A tryptophan on a loop of thioredoxin from Massilia is the most distinctive residue of this site, where the binder is an antibody Fv. All structures and effects on binding described here come from computation, not experiment.

Target: MQLPGFRLLIVIGAEAWCTRCRTIRPDFDSLAASAKADEIWLWLDVEDHAQFLGDYLPENLPMMLVYDGDKLVSSAFLNNASALRVKSMEPLDYEDKNLLIDPGIRSRLISEDWASE

Starting design: VH: DVQLQESGPSLVKPSQTLSLTCSVTGDSIKHIALSWIRKFPGNRLEYMGYVFSERLTNYNPSLKSRISITRDTSKNQYYLDLNSVTTEDTATYYCANSSYPYWGQGTLVTVSA VL: DIVLTQSPATLSVTPGNSVSLSCRASQSVGSWLHWYQQKSHESPRLLIKAASTRLSGIPSRFSGSGSGTDFTLSINSVETEDFGMYFCQQGYTENTTFGGGTKLEIK

The two are predicted to dock like this:
């Protein structure tokens, strides 16, 4: 799977026990269905997709991570569906990247056959 | 196969802290949420709380002032501490993953003078 | 807290007959209602998750239905190994709750 030049939008959740995760899932599905041609939207479950998280342990759920190409450009807790919508539409202007620590999720996705489900 | 097993004392005196361990085999607990549930005499089940990480826990409000649920990923174990117990805390204690397909066998704890 | 009321408290049945167990929630839980069986001296066993999804290995005589506040566990042609306690659990909120149980016993 190749991701260069794509905007990768990842929401990490746990539908089995996280009420906020369940609440925003329909909005995620709707936004993902309207994804731009250069966007990839992924929902990762903390238990089912743990191999992609590696040592990353979210401090809250759901979390949204956005990559622009190979760079992590956003990492944010999604308190509600409005936050999901706002974060998905943010311009690609960079925030101070010295404060963002990349958990390596994109790298693990590229090295695994995640599309086979 | 993932397996869970509770361990700890079977008898605790009133006012003491009840401390139990849930040991997990067959997978790492790093990304697993774990719940503690107890069953009272008379077959009433009560959710006590869960832990996913140090910052992601939930406690039953009825127990919030006296309960702590923690984990140690290096030992693949979860822990339940219940402070200031009374005879009303006599129950069989279970650990279960928070999706609830895996339950431990349960351990009976009696609180008695 | 979301209160789950199970009825009847005890259900006596002759093997071979069919039964329905009721679980009513004090407010909507959507489809986040689960059914467990617990026999004497055993841990609870999850039978049905999310109102109607039977877990692998659970006999087809068990089925679940309902949504919102009213849920039913049906057992067609009860067998002798089915006697024991049945609990419902709502997983809609983080502070999950259980019903008081229905004892299924031989008539």
């Amino acid at each position: 799977m190749q991701l260069p030049g794509f905007r990768l939008l990842i929401v990490i959740g746990a539908e089995a026990w996280c009420t906020r995760c369940r609440t925003i899932r329909p909005d995620f599905d709707s936004l993902a269905a309207s994804a731009k041609a250069d966007e990839i939207w992924l929902w990762l479950d903390v238990e089912d997709h743990a191999q992609f998280l590696g040592d990353y342990l979210p401090e809250n759920l759901p979390m949204m991570l956005v990559y622009d190409g190979d760079k992590l450009v956003s990492s944010a807790f999604l308190n509600n569906a409005s936050a999901l919508r706002v974060k998905s539409m943010e311009p690609l202007d960079y925030e101070d990247k010295n404060l963002l620590i990349d958990p390596g999720i994109r790298s693990r996705l590229i090295s695994e056959d995640w599309a086979s489900e | 196969d993932v397996q869970l097993q509770e361990s700890g004392p079977s008898l605790v005196k009133p006012s003491q802290t009840l401390s139990l361990t849930c040991s997990v085999t067959g997978d790492s607990i790093k990304h697993i949420a774990l719940s503690w549930i107890r069953k009272f005499p008379g077959n009433r089940l009560e959710y006590m709380g869960y832990v996913f990480s140090e910052r992601l826990t939930n406690y039953n409000p009825s127990l919030k002032s006296r309960i702590s649920i923690t984990r140690d990923t290096s030992k693949n174990q979860y822990y339940l501490d219940l402070n200031s117990v009374t005879t009303e805390d006599t129950a069989t204690y279970y650990c279960a993953n928070s999706s609830y397909p895996y339950w431990g066998q349960g351990t009976l704890v009696t609180v008695s003078a | 807290d979301i209160v789950l009321t199970q009825s009847p408290a005890t259900l006596s049945v002759t093997p071979g007959n069919s039964v329905s167990l009721s679980c009513r929630a004090s407010q909507s839980v959507g489809s986040w209602l689960h059914w467990y069986q617990q026999k004497s001296h055993e841990s609870p066993r999850l039978l049905i998750k999310a109102a109607s999804t039977r877990l692998s290995g659970i006999p087809s005589r068990f089925s679940g239905s309902g949504s919102g506040t009213d849920f039913t566990l049906s057992i067609n042609s009860v067998e002798t190994e089915d006697f024991g306690m049945y609990f419902c659990q709502q997983g809609y909120t983080e502070n999950t709750t259980f019903g008081g149980g229905t004892k299924l016993e031989i008539k």

Numbering runs sequentially along each chain, not by an antibody scheme. Binder residues are marked heavy or light, and unmarked ones belong to the target. The tryptophan is W17, and nearby lie T19, R22, an acidic patch around E47 and a loop from G54 to L61.

## Variant 1

The changes are heavy F52Y, heavy S53T and light G91I. In CDR-H2, heavy F52 lies against W17, V46, L57 and P58, and heavy S53 against L57. Light G91 in CDR-L3 hydrogen-bonds to R22 through its backbone.

The variant ranks level with the start. The tyrosine trades L57 for L61, while the other two positions keep their partners. Either aromatic ring seems to suit this greasy patch.

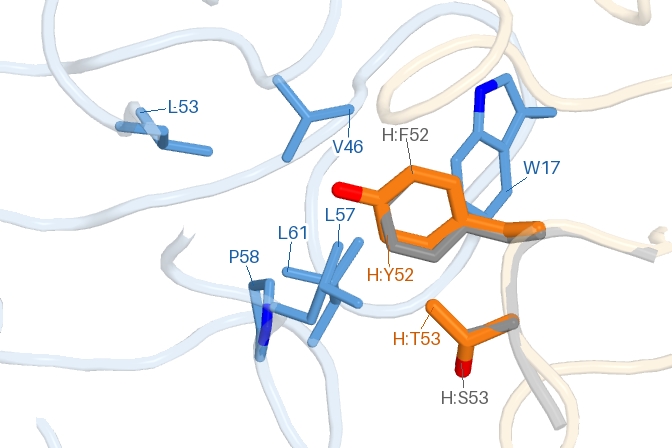
Heavy F52Y and S53T near W17, V46, L57, P58 and L61, with old side chains gray, new ones orange and target residues blue. Each close-up shows one of several predicted models, with close polar atoms joined by dashes; some don't hold up in repeat predictions, and the text doesn't count them.

## Variant 2

Heavy F52T and S53N put polar groups where the old residues meet W17, V46, L57 and P58. Light E94K reverses a charge that grazes W17 and T19.

Predicted binding is far weaker. No reliable pose emerges, so new contacts are unknown, but threonine is probably too small to replace the ring.

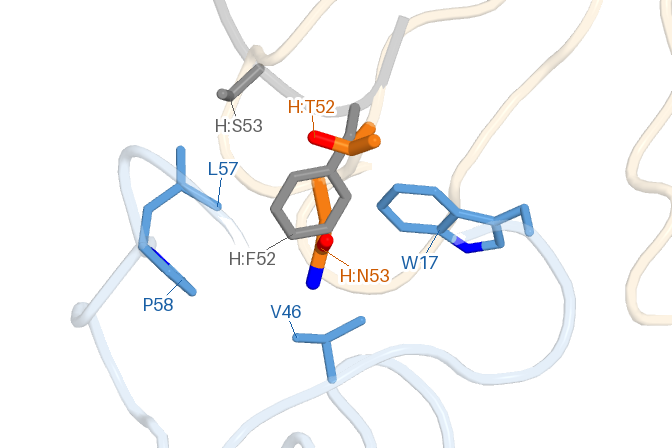
Heavy F52T and S53N laid onto the earlier pose, with W17, V46, L57 and P58.

## Variant 3

Heavy H31Y replaces a CDR-H1 residue that touches helical A50 and L53 and bonds to the Y56 backbone. Heavy F52Y returns beside W17, and light Y92H alters a residue whose backbone binds R22.

The ranking hardly moves. Heavy Y31 adds V46, L57 and a bond to the G54 backbone, heavy Y52 bonds to the P58 backbone, and light H92 keeps R22. The added contacts bring no evident benefit.

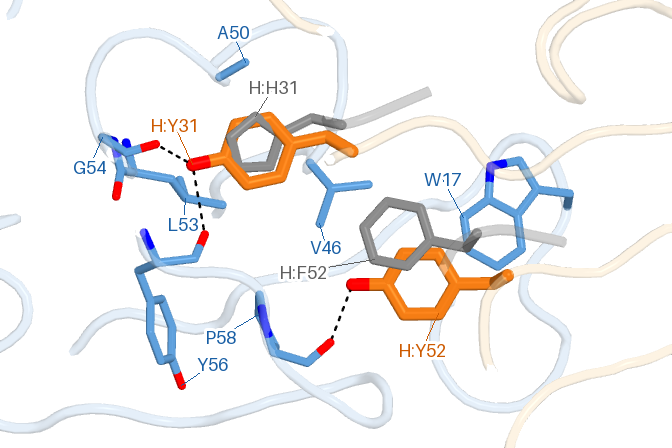
Heavy H31Y and F52Y with W17, V46, A50, L53, G54, Y56 and P58.

## Variant 4

Heavy S53F enlarges the neighbor of L57, heavy L56V shortens a side chain lying along E59, N60 and L61, and light G91Y adds a ring by R22.

By the model, this variant is less likely to bind. The new rings rest on L57 and R22, but heavy V56 reaches only W17, and heavy F52 loses L57. Poorer coverage of the loop may be the cost.

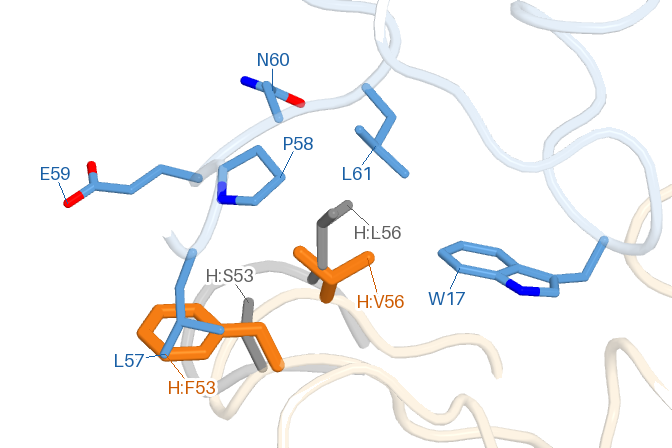
Heavy L56V and S53F with W17 and the loop from L57 to L61.

## Variant 5

Heavy F52S and S53D alter the pair covering W17, V46, L57 and P58. Heavy S99G trims a CDR-H3 residue that brushes A16 and E47.

It ranks far worse, and the model cannot place it with confidence. Losing the ring is again a plausible cause, and aspartate may sit badly near an already acidic loop.

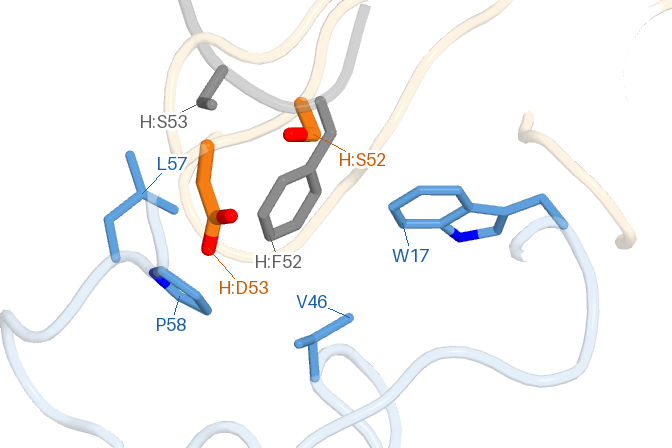
Heavy F52S and S53D laid onto the earlier pose, beside W17, V46, L57 and P58.

## Variant 6

Heavy K30P and R55K replace the salt-bridge partners of D55 and E59 respectively. Heavy Y50F removes a hydroxyl from a ring against W17.

Predicted binding weakens. Heavy F50 stays on W17, but heavy P30 makes no stable contact and heavy K55 touches E59 without a bridge. Heavy H31 also loses A50, L53 and Y56, suggesting that proline disturbs CDR-H1.

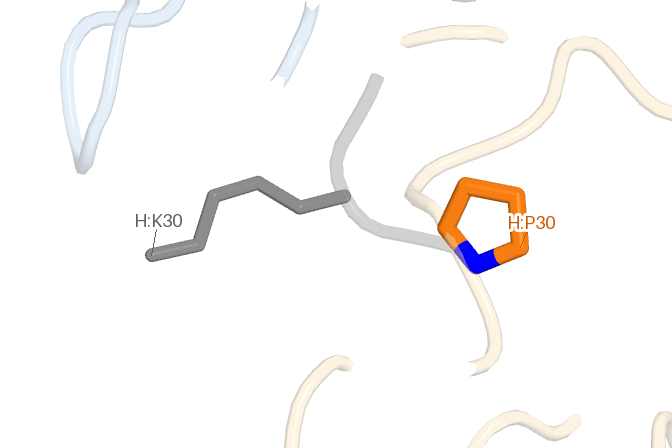
Heavy K30P, with the old binder laid onto the new pose and no target residue close enough to draw.

## Variant 7

Heavy K30F gives up the salt bridge to D55. Light Y92H and E94D alter CDR-L3, where the first binds R22 by its backbone and the second grazes W17 and T19.

This variant ranks better and becomes the running best, carrying all three changes forward. Heavy F30 lies on D55 and L57, light H92 adds a backbone bond to T19, and light D94 bonds to both the side chain and backbone of T19. Covering L57 may be worth more than an exposed ion pair, though no change is tested alone.

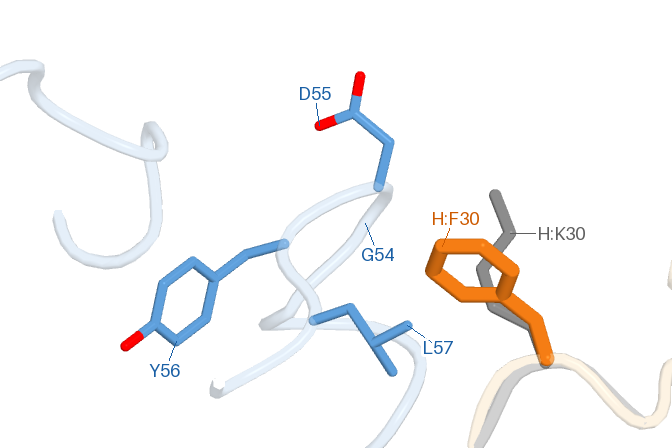
Heavy K30F beside G54, D55, Y56 and L57.

## Variant 8

Heavy H31I replaces the contact with A50, L53 and Y56. Heavy S99H enlarges a residue skimming A16, W17 and E47, and light W32Q removes a CDR-L1 ring from R22.

The model finds this less likely to bind than the running best. Heavy H99 gains a bond to E47, but heavy I31 and F30 both lose their contacts, and light Q32 scarcely reaches R22. Flat rings probably fit both vacated spots better.

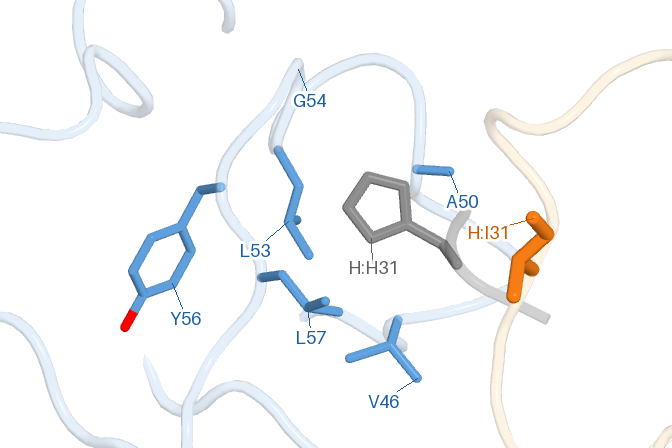
Heavy H31I with V46, A50, L53, G54, Y56 and L57.

## Variant 9

Heavy S53T and S98A alter small residues against L57 and W17 respectively, while light G91I adds bulk at the backbone bond to R22.

Predicted binding is essentially unchanged. All three contacts persist, and light I91 also leans on R22. A bond made by the backbone can evidently survive a new side chain.

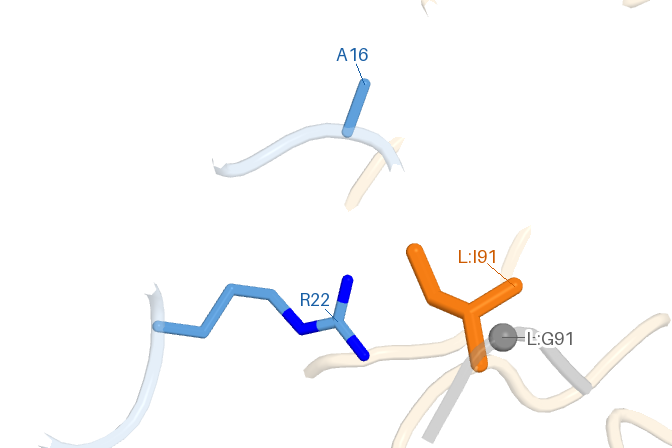
Light G91I near A16 and R22.

## Variant 10

Heavy F30L and F52L swap rings for leucines, the first at D55 and L57, the second at W17, V46, L57 and P58. Heavy S53A removes a hydroxyl beside L57.

The ranking falls sharply. Heavy L30 keeps its partners, but heavy L52 retains only W17 and heavy A53 loses contact. Hydrophobicity alone seems insufficient at heavy 52, where a broad ring can span the patch.

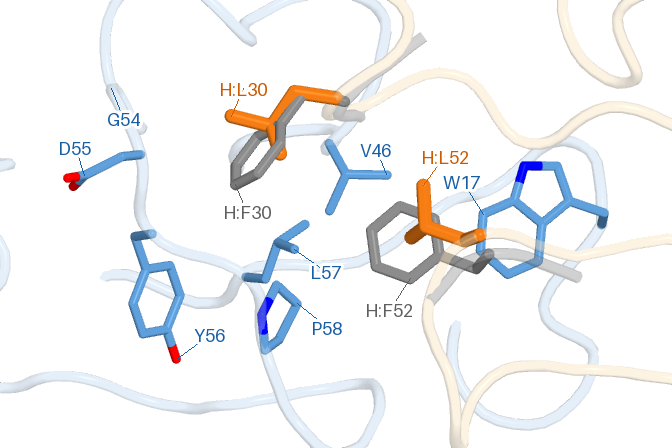
Heavy F52L and F30L with W17, V46 and the loop from G54 to P58.

## Variant 11

Heavy I32V shortens a residue grazing E47, heavy R55F removes the salt bridge to E59, and light D94E lengthens the partner of T19.

The model sees little difference. Heavy V32 rests on E47 and heavy F55 on E59, while light E94 loses the T19 bonds. Neither those bonds nor the bridge appears essential.

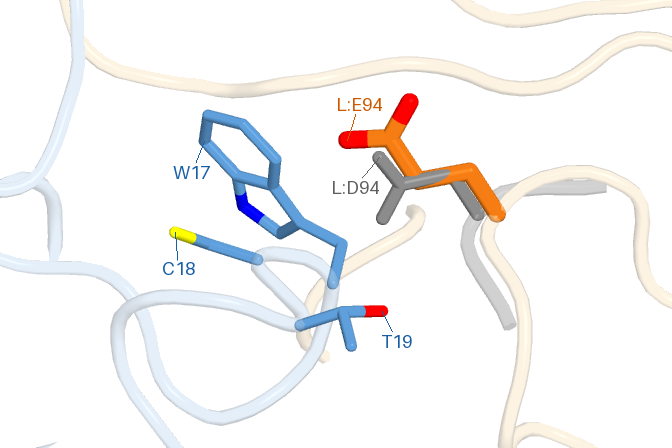
Light D94E beside W17, C18 and T19.

## Variant 12

Heavy F30P replaces the ring on D55 and L57. Heavy A33T and S98G respectively enlarge and shrink residues touching W17.

Predicted binding is much weaker. Heavy T33 hydrogen-bonds to W17, but heavy P30 only brushes L57 and heavy G98 largely loses W17. Proline may again be at fault, although altered packing around the tryptophan could also contribute.

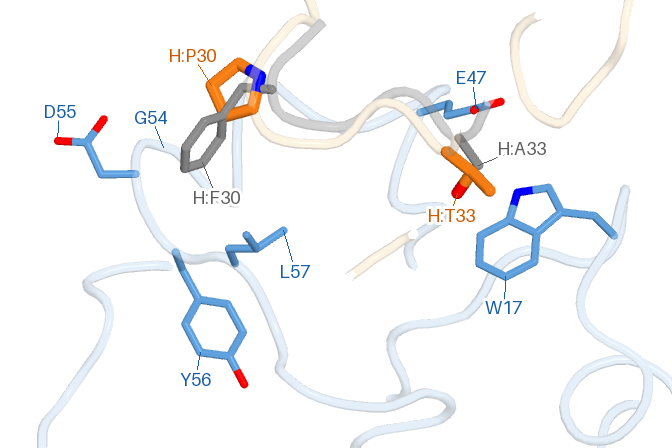
Heavy F30P and A33T with W17, E47 and the loop from G54 to L57.

## Variant 13

Heavy I32L and S99T alter residues that graze E47, the latter also A16 and W17. Light D94G removes a side chain bonded to T19.

It ranks alongside the running best. Heavy L32 settles on E47, heavy T99 bonds to W17 and E47, and light G94 keeps only a backbone bond. Gains and losses may cancel, or each may matter little.

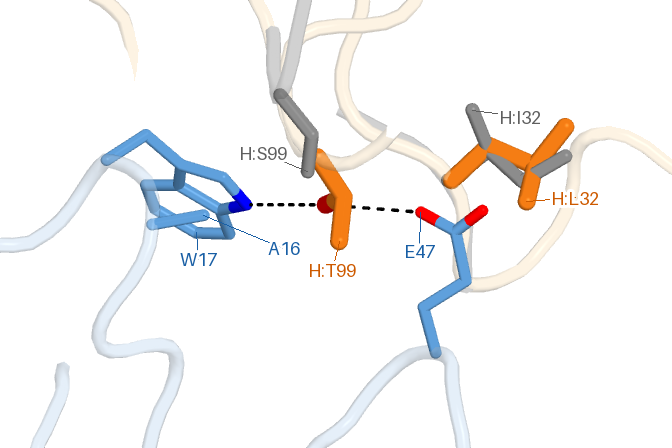
Heavy S99T and I32L near A16, W17 and E47.

## Variant 14

Heavy I32R brings a positive charge to a position that skims E47. Heavy P101E alters a CDR-H3 residue with no stable target contact, and light G91I returns at R22.

Predicted binding is stronger, and all three changes enter the running best. Heavy R32 forms a salt bridge with E47, which heavy S98 now also hydrogen-bonds. Light I91 keeps its backbone bond, and heavy E101 stays clear of the target. Charge pairing is a plausible reason, but an indirect effect of heavy E101 cannot be excluded.

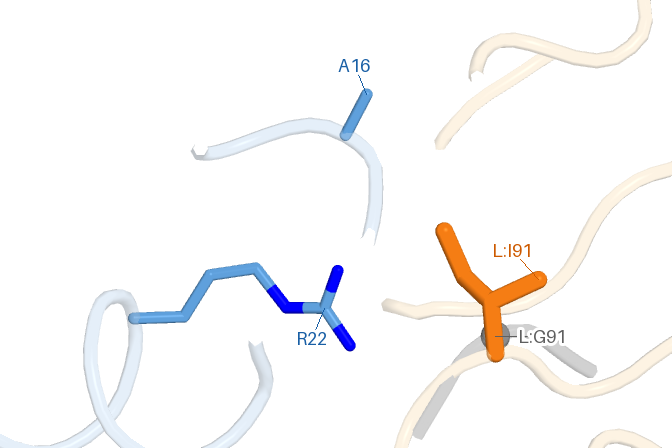
Light G91I with A16 and R22.

## Variant 15

Heavy S53T alters a residue now grazing L57 and P58. Heavy S98A removes a hydroxyl bonded to E47 beside W17, and heavy S99A removes one near A16.

The ranking holds steady. Heavy T53 meets L57 and heavy A98 stays on W17, but the bond to E47 and the heavy R32 salt bridge both disappear. The bridge alone therefore may not explain the previous gain.

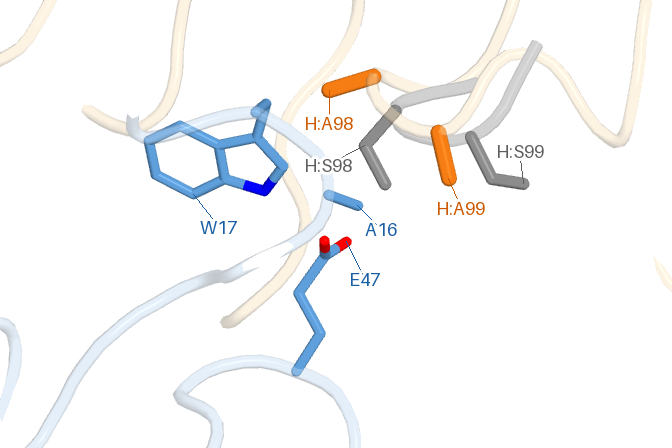
Heavy S98A and S99A near A16, W17 and E47.

## What the target wants

The best design overall is variant 14, which ranks above the start and has a confidently predicted interface. It carries heavy K30F, I32R and P101E, and light G91I, Y92H and E94D.

Final design: VH: DVQLQESGPSLVKPSQTLSLTCSVTGDSIFHRALSWIRKFPGNRLEYMGYVFSERLTNYNPSLKSRISITRDTSKNQYYLDLNSVTTEDTATYYCANSSYEYWGQGTLVTVSA VL: DIVLTQSPATLSVTPGNSVSLSCRASQSVGSWLHWYQQKSHESPRLLIKAASTRLSGIPSRFSGSGSGTDFTLSINSVETEDFGMYFCQQIHTDNTTFGGGTKLEIK

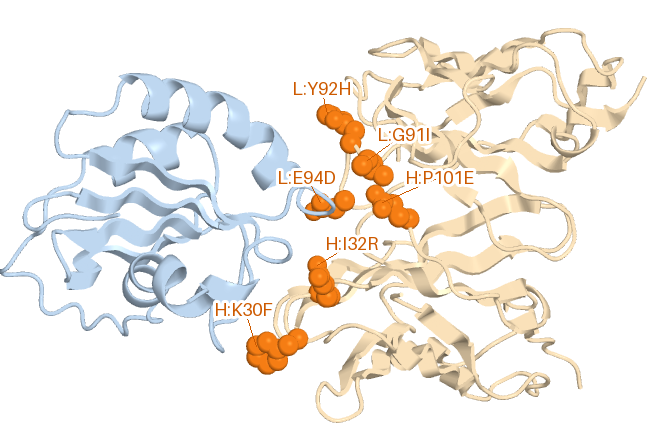
The final complex, with the target pale blue, the binder pale orange and side chains that differ from the start as orange spheres.

Because changes always come in threes, single preferences are inferences. The predictions most clearly favor phenylalanine or tyrosine at heavy 52, spanning W17 and the neighboring hydrophobic patch. Heavy A33, Y50 and a small residue at heavy 98 complete the packing around W17.

They also favor phenylalanine at heavy 30 over L57, histidine or tyrosine at heavy 31 by A50 and L53, and leucine at heavy 56 along N60 and L61. Arginine at heavy 32 suits E47, and light W32 covers R22. Light 91 and 94 tolerate varied side chains, and the E59 salt bridge seems optional.

The main things to avoid, by the model, are a nonaromatic residue at heavy 52, proline at heavy 30, and combinations that strip the rings from heavy 31 and light 32.